# Interface mutations in a minibinder against SecB

The binder covers a largely nonpolar surface on the preprotein translocase subunit SecB from *Candidatus* Methanomassiliicoccus intestinalis. The surface consists mainly of a helix bearing aromatic side chains and the proline-rich loop that follows it. All structures and binding effects described here come from computation, not experiment.

Target sequence: MANQIQRVEISAIEAKRFAKRGETVTNVRIDHNSTVTQVSKVSPNKVNVDFRFAVNYSGIGFIVMEGSVLLEDEENILGDKWIANGALPKEEAATVHNSVVSYCVPIAMFLTRDLHLPSPVPLPHINVQENKPPQMPPRSSIGPEFA

Starting binder sequence: QNEEEFLEFFKILEGIIENFFENNIFENEEDMEQVLRRFMALVYEVIVWQYEEEGYHLSDEEIEYIYKSLDKVRKRVLRRLRKKKQ

Predicted starting complex, target first:
């Protein structure tokens, strides 16, 4: 049981492809990041942490997810530290960041299929088939025959 | 084929998927297992589709390798999630 994270929720998704499908898409730089945008007390032992997760495809598109994390705060200190420093303590910030990224990246992967954007997790290289013969439609034993 | 690159890729995915499921609430273990199977099927479809978008025509052997590799990821994730719930 992850005692520090109780729940991750997404409240908004915005995703857009700027480049038309079929346009040459080369040298695309893919950057992703997560940012804590607000920390609020919910109860003496819990804080709500608002986040923004973004994947930017250098000029051809983006995916943004906003949401919140419900984080344990047994010592009731994280809200006060946010007010004082504009930041969570290092360990809690890393926990939130890792949870946000892990939650959002799979969703971003699914969206890239529909938007025809590159995968946010780099795919392994594979060998391109060489000397591939011209393809003929397969002949089906059930399908129509040509004369 | 770059076997080392594929092993690293599936290792990265495994960590992401496990953490995703740790951050979700399920009514019971059977529900979690069913959702994980569906999740892996979607991940499989995205990977295959992305290769096709990049112009790669995956062979039946390559498709089978990807499928079996993801099935191993699913099994390992499920095993670790079960241990963490105890």
């Amino acid at each position: 049981m992850a005692n520090q994270i109780q729940r991750v929720e997404i409240s908004a998704i915005e995703a857009k492809r700027f480049a038309k499908r079929g346009e040459t898409v080369t040298n695309v730089r893919i950057d992703h990041n997560s940012t804590v945008t607000q920390v609020s007390k919910v109860s003496p032992n819990k804080v709500n942490v608002d986040f923004r997760f973004a994947v930017n495809y250098s000029g051809i598109g983006f995916i943004v997810m906003e949401g919140s994390v419900l984080l344990e705060d047994e010592e009731n200190i994280l809200g006060d530290k946010w007010i004082a420093n504009g930041a969570l303590p290092k360990e809690e910030a890393a926990t939130v960041h890792n949870s946000v990224v892990s939650y959002c990246v799979p969703i971003a992967m699914f969206l890239t299929r529909d938007l025809h954007l590159p995968s946010p997790v780099p795919l392994p290289h594979i060998n391109v088939q060489e000397n591939k013969p011209p393809q003929m439609p397969p002949r089906s034993s059930i399908g129509p025959e040509f004369a | 084929q770059n076997e080392e690159e594929f092993l690293e890729f599936f290792k990265i995915l495994e960590g992401i998927i496990e953490n995703f499921f740790e951050n979700n609430i399920f009514e019971n273990e059977e529900d979690m297992e069913q959702v994980l199977r569906r999740f892996m099927a979607l991940v499989y479809e995205v990977i295959v589709w992305q290769y096709e978008e990049e112009g790669y025509h995956l062979s039946d052997e390559e498709i089978e390798y990807i499928y079996k590799s993801l099935d191993k990821v699913r099994k390992r994730v499920l095993r670790r999630l079960r241990k963490k719930k105890q």

The binder has 86 residues and three helices. Helix 1 runs across the target from Pro124 to Tyr103, while helix 2 covers target Phe110, Arg113 and the adjoining loop. Each mutant is built from and compared with the current lead, initially the starting design.

## 1. Position 53

Mutating Glu53 to Asp in binder helix 2 is expected to leave affinity about the same. The shorter acid keeps the hydrogen bond to target His116 and packs against it, but loses the salt bridge to target Arg21. Other losses include the bridge from binder Glu45 to target Arg113, suggesting that neither ion pair is essential. Glu53 stays.

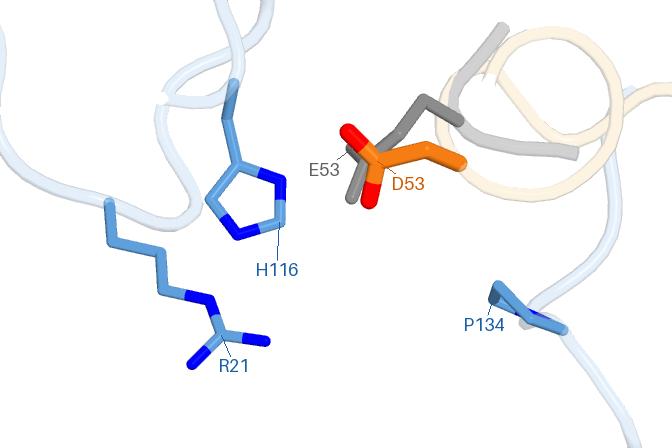
Glu53 (gray) to Asp (orange), with target Arg21, His116 and Pro134 in blue. Throughout, dashed lines are the polar contacts of just the one model drawn; the description keeps to bonds found in a majority of the models.

## 2. Position 13

Leu13 to Pro, in binder helix 1, is expected to reduce affinity. The leucine rests against target Met109, whereas the mutant cannot be placed reliably on the target. Proline lacks a backbone amide hydrogen and probably disrupts the helix. The lead is unchanged.

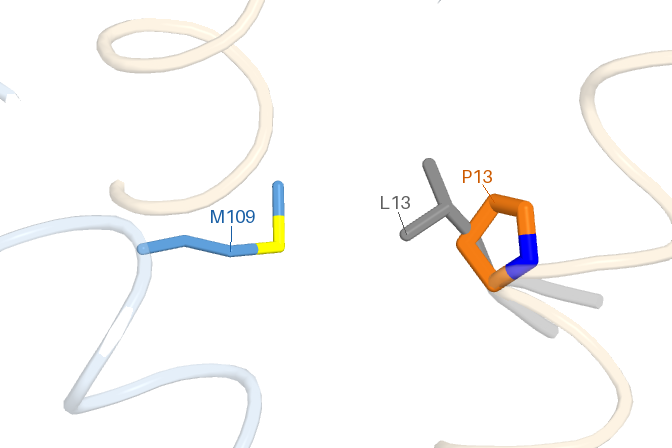
Leu13 to Pro beside target Met109.

## 3. Position 6

The Phe6 to Gly mutant is expected to be a weaker binder and is set aside. In the lead, this helix 1 ring lies against target Pro124; the mutant's binding geometry is uncertain. Glycine removes the packing surface and may also loosen the helix.

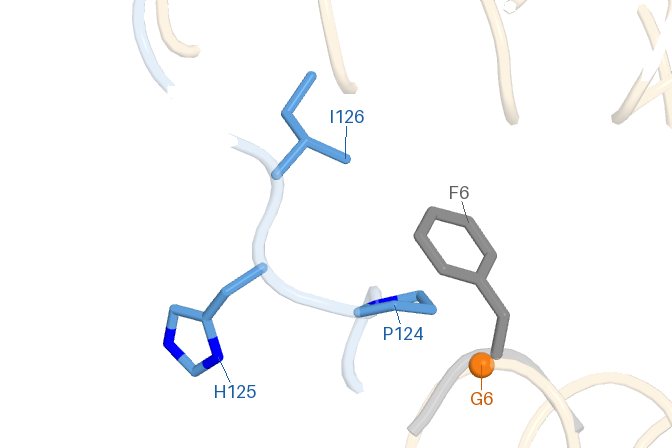
Phe6 to Gly, overlaid on the lead's pose, with target Pro124, His125 and Ile126.

## 4. Positions 6, 45 and 51

Together, Phe6 to Tyr, Glu45 to Leu and Tyr51 to His are expected to reduce affinity. In the lead, Phe6 meets target Pro124. On binder helix 2, Glu45 pairs with target Arg113, and Tyr51 contacts target Leu123 and Ile126 while hydrogen-bonding to the Pro124 backbone. The smaller histidine may not reach these partners, but no dependable complex emerges and the effects cannot be separated. None is kept.

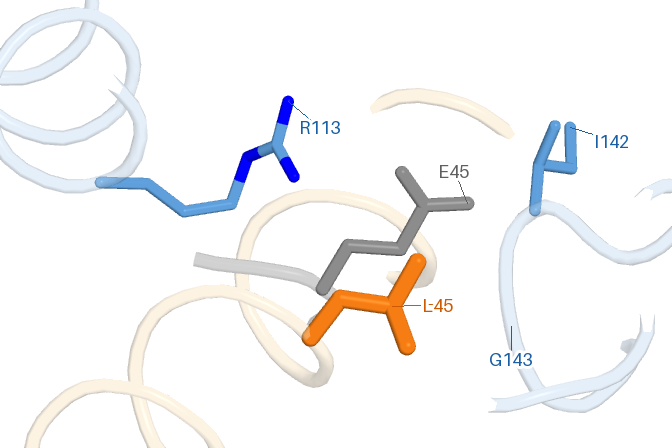
Glu45 to Leu with target Arg113, Ile142 and Gly143.

## 5. Position 58

Leu58 to Phe is expected to give a weaker binder. The leucine, in the loop after binder helix 2, only grazes target Ile126, and the mutant has no clear bound arrangement. So marginal a contact does not explain the loss. Leu58 remains.

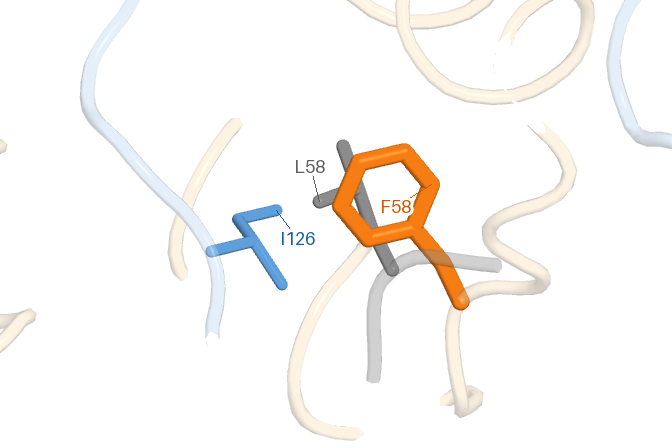
Leu58 to Phe near target Ile126.

## 6. Positions 5, 20 and 84

Combining Glu5 to Ala, Phe20 to Thr and Lys84 to Arg is expected to reduce affinity. On binder helix 1, Glu5 packs against target Pro124 and hydrogen-bonds to His125, while Phe20 meets target Tyr103. Binder Lys84, in helix 3, has no lasting target contact. The mutant's placement is unresolved, plausibly because the helix 1 side chains are trimmed, though no mutation is isolated. The lead stands.

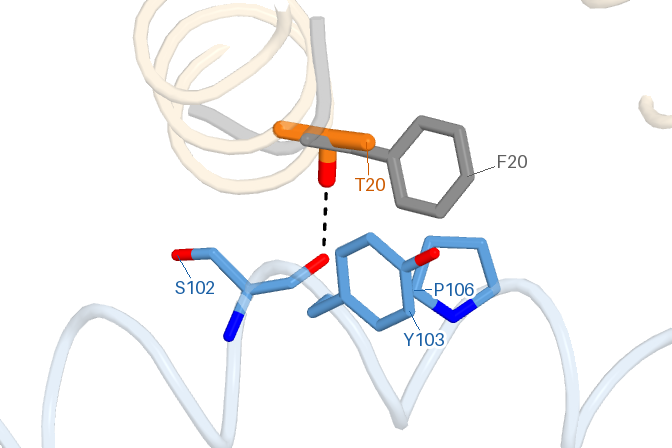
Phe20 to Thr with target Ser102, Tyr103 and Pro106.

## 7. Positions 25, 49 and 51

The mutant carrying Ile25 to Tyr, Trp49 to Ala and Tyr51 to Met is expected to be a weaker binder and is dropped. In the lead, loop residue Ile25 brushes target Gln6, and Trp49 in helix 2 covers target Arg113 and His116. The new contacts are uncertain. Losing the broad indole, or the binder Tyr51 hydrogen bond to target Pro124, could contribute.

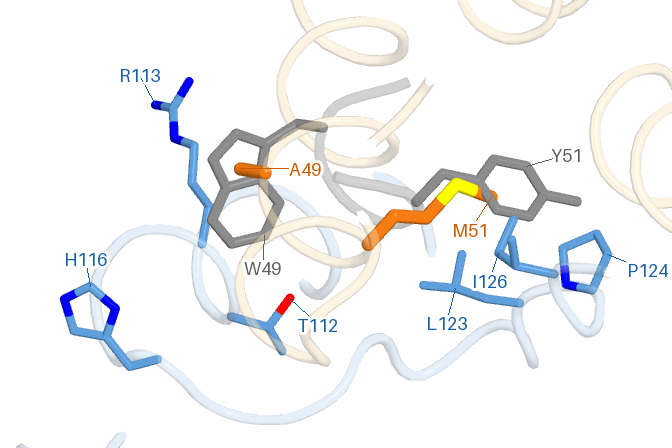
Tyr51 to Met and Trp49 to Ala with target Arg113, His116, Leu123, Pro124 and Ile126.

## 8. Positions 1, 5 and 58

Gln1 to Glu, Glu5 to Gln and Leu58 to Tyr are jointly expected to reduce affinity. Binder Gln1 and Leu58 only skim target Asn127 and Ile126, respectively, while binder Glu5 engages target His125. No trustworthy complex is obtained. The result echoes the earlier aromatic substitution at position 58, although altered charges may also matter. The lead is retained.

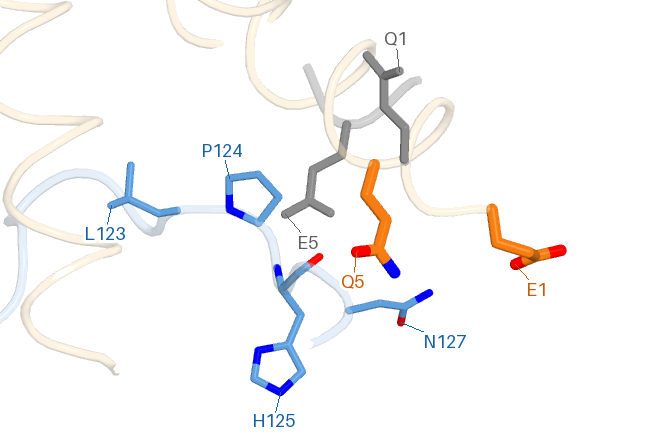
Glu5 to Gln and Gln1 to Glu with target Leu123, Pro124, His125 and Asn127.

## 9. Position 20

With Phe20 to Leu, predicted affinity is essentially unchanged. Leucine preserves the packing against target Tyr103, suggesting that a sizeable nonpolar side chain suffices. Elsewhere, binder Asn23 shifts from target Val8 to Ile5, and binder Val43 loses contact with target Phe110. The lead keeps Phe20.

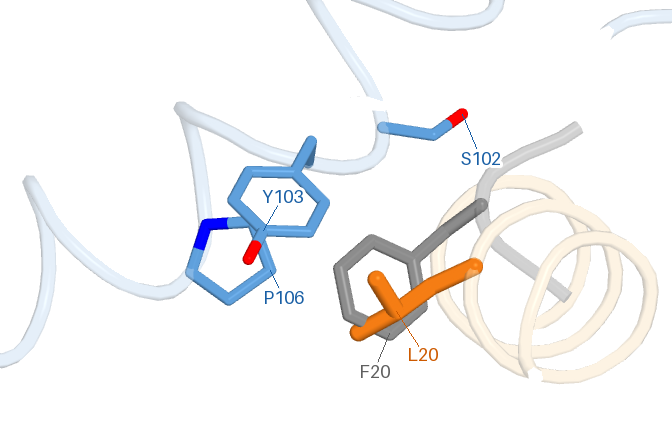
Phe20 to Leu with target Ser102, Tyr103 and Pro106.

## 10. Position 50

Changing Gln50 to Leu in binder helix 2 is expected to reduce affinity. The glutamine hydrogen-bonds to target Thr112 and the Leu117 backbone while nestling among Pro118, Ser119 and Leu123. Leucine cannot supply those bonds, which probably explains why the mutant lacks a well-defined binding mode. Gln50 stays.

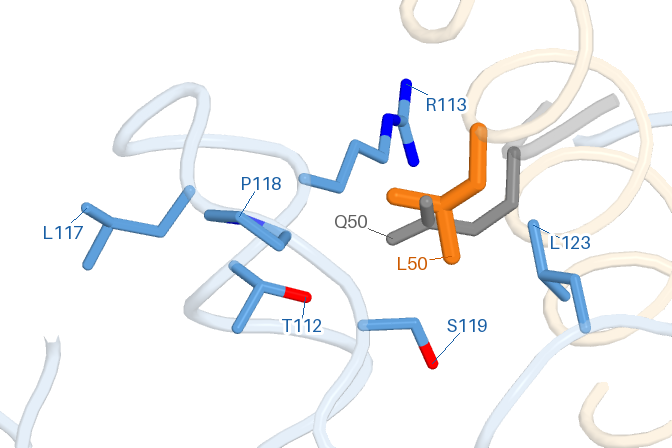
Gln50 to Leu among target Thr112, Leu117, Pro118, Ser119 and Leu123.

## 11. Position 42

Leu42 to Arg, in binder helix 2, is expected to enhance affinity. Both side chains pack against target Phe110, so the contacts alone do not explain the gain. Arginine may add a cation–π interaction with the ring while tolerating solvent better. This mutant becomes the current lead.

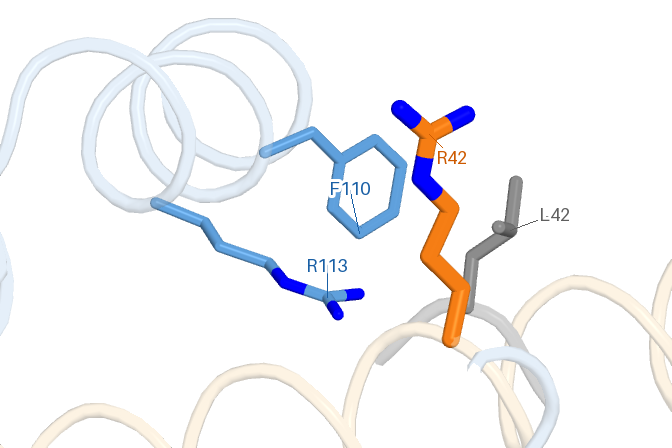
Leu42 to Arg with target Phe110 and Arg113.

## 12. Position 23

The Asn23 to Leu mutant is expected to be a much stronger binder. At the end of binder helix 1, asparagine packs only against target Val8, whereas leucine also reaches Ile5, Ser99 and Tyr103. Burying this mostly nonpolar patch apparently outweighs a lost contact between binder Phe20 and target Ile107. Leu23 joins Arg42 in the current lead.

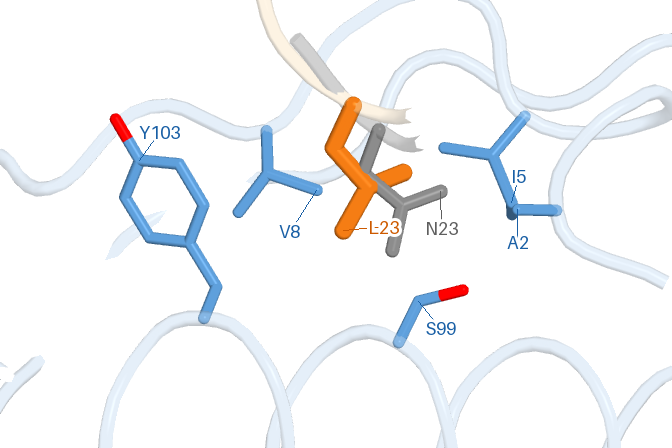
Asn23 to Leu with target Ile5, Val8, Ser99 and Tyr103.

## 13. Position 62

Glu62 to Ser, in binder helix 3, is expected to make little difference to affinity. Glutamate scarcely reaches target Ile126 and serine has no persistent partner, consistent with a peripheral position. Binder His57 gains a contact with target Pro134, without evident benefit. The mutation is not adopted.

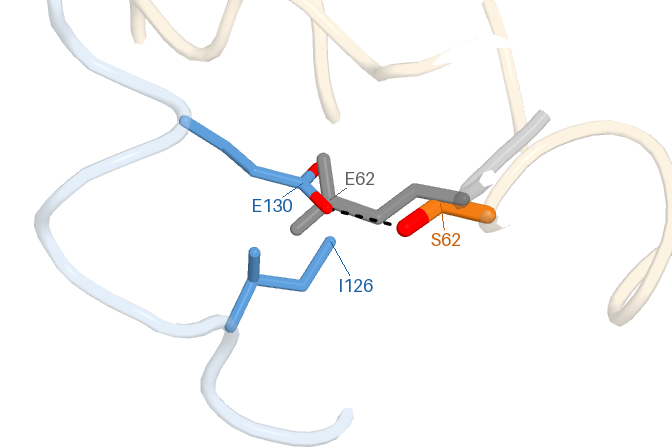
Glu62 to Ser near target Ile126 and Glu130.

## 14. Position 42

Reverting Arg42 to Leu is expected to reduce affinity. Packing against target Phe110 again persists, so the preference may lie in how arginine meets the ring. Its predicted advantage holds with binder Leu23 present, and Arg42 stays.

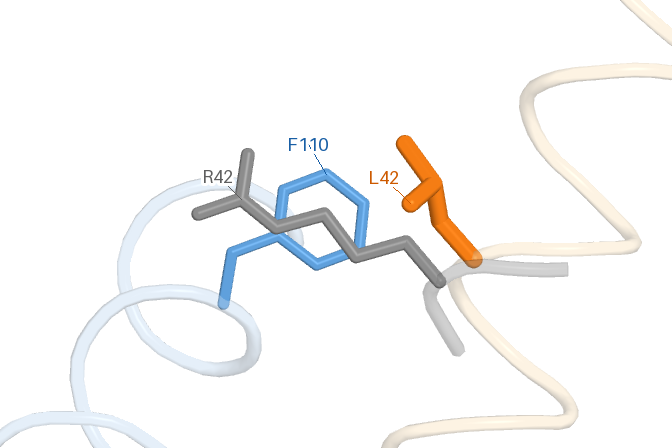
Arg42 to Leu beside target Phe110.

## 15. Position 41

The Ala41 to Gly mutant is expected to bind about as well as the current lead. Removing this helix 2 methyl group nearly eliminates its contact with target Phe146. New packing may compensate: binder Arg37 meets target Ala147, and binder Tyr44 and Tyr67 meet target Pro144. Ala41 is retained.

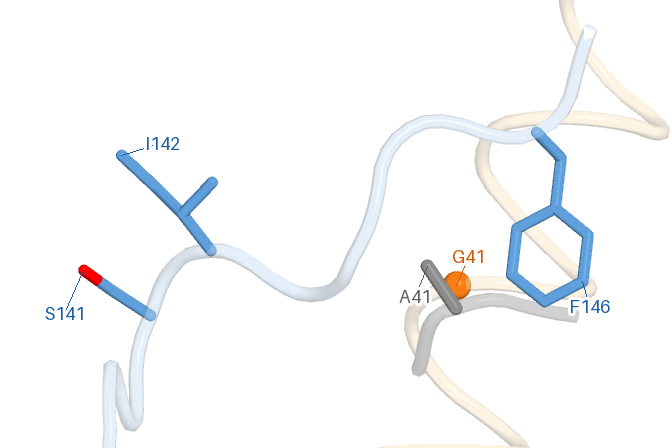
Ala41 to Gly with target Ser141, Ile142 and Phe146.

## 16. Positions 43, 54 and 59

Together, Val43 to Met, Glu54 to Gln and Ser59 to Thr are expected to enhance affinity. In binder helix 2, the longer methionine keeps valine's contact with target Phe110 and extends to Met109. Binder residue 54 still only brushes target Leu123, and binder loop residue 59 trades a faint contact with target Asn131 for one with Glu130. Added nonpolar packing is a plausible cause, but no mutation is tested alone. All three are carried forward.

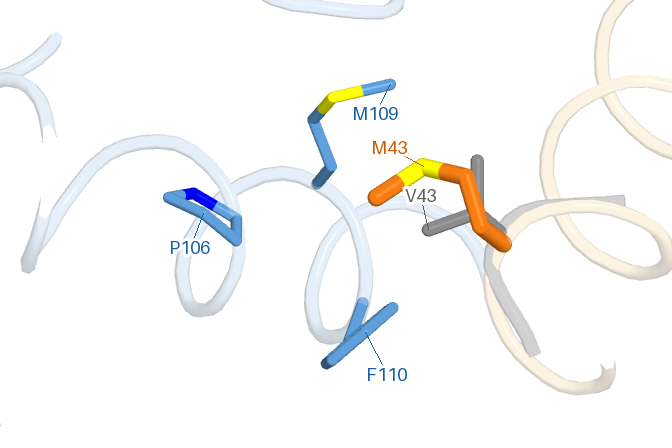
Val43 to Met with target Pro106, Met109 and Phe110.

## Final design

The best design combines Asn23 to Leu, Leu42 to Arg, Val43 to Met, Glu54 to Gln and Ser59 to Thr. It is expected to be a much stronger binder than the starting design, and its interface is modelled with confidence.

Final binder sequence: QNEEEFLEFFKILEGIIENFFELNIFENEEDMEQVLRRFMARMYEVIVWQYEEQGYHLTDEEIEYIYKSLDKVRKRVLRRLRKKKQ

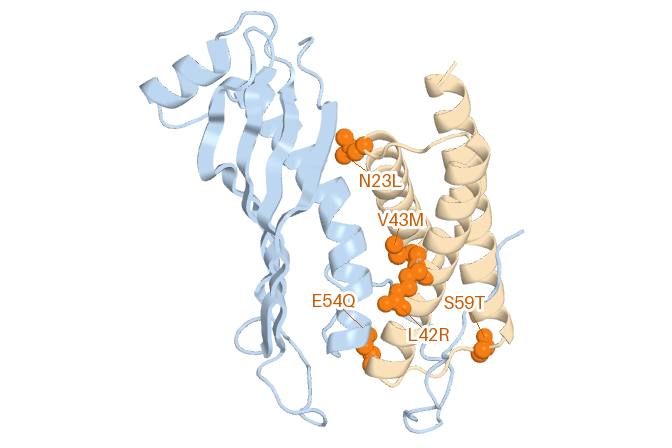
The final complex, with the target pale blue, the binder pale orange and mutated side chains as orange spheres.

## What this surface asks of a binder

The predictions favor nonpolar coverage by helix 1. Leucine at binder position 23, against target Ile5, Val8, Ser99 and Tyr103, gives the largest expected gain. Binder Phe6 and Phe9 cover the proline-rich loop, binder Leu13 and Ile16 lie along the target helix, and position 20 accepts phenylalanine or leucine.

On binder helix 2, they favor arginine over leucine at 42, despite the nearby positive charge of target Arg113, and a hydrogen-bonding glutamine at 50. Support for binder Met43, Trp49 and Tyr51, as for Glu5, comes only from contacts and combined mutations. Binder Met40, Tyr44, Tyr67 and Leu70 surround target Phe146 but remain untested, while binder positions 41, 53 and 62 tolerate the smaller residues tried.

The predictions argue against proline at binder position 13, glycine at 6, leucine at 50 and, probably, aromatic rings at 58.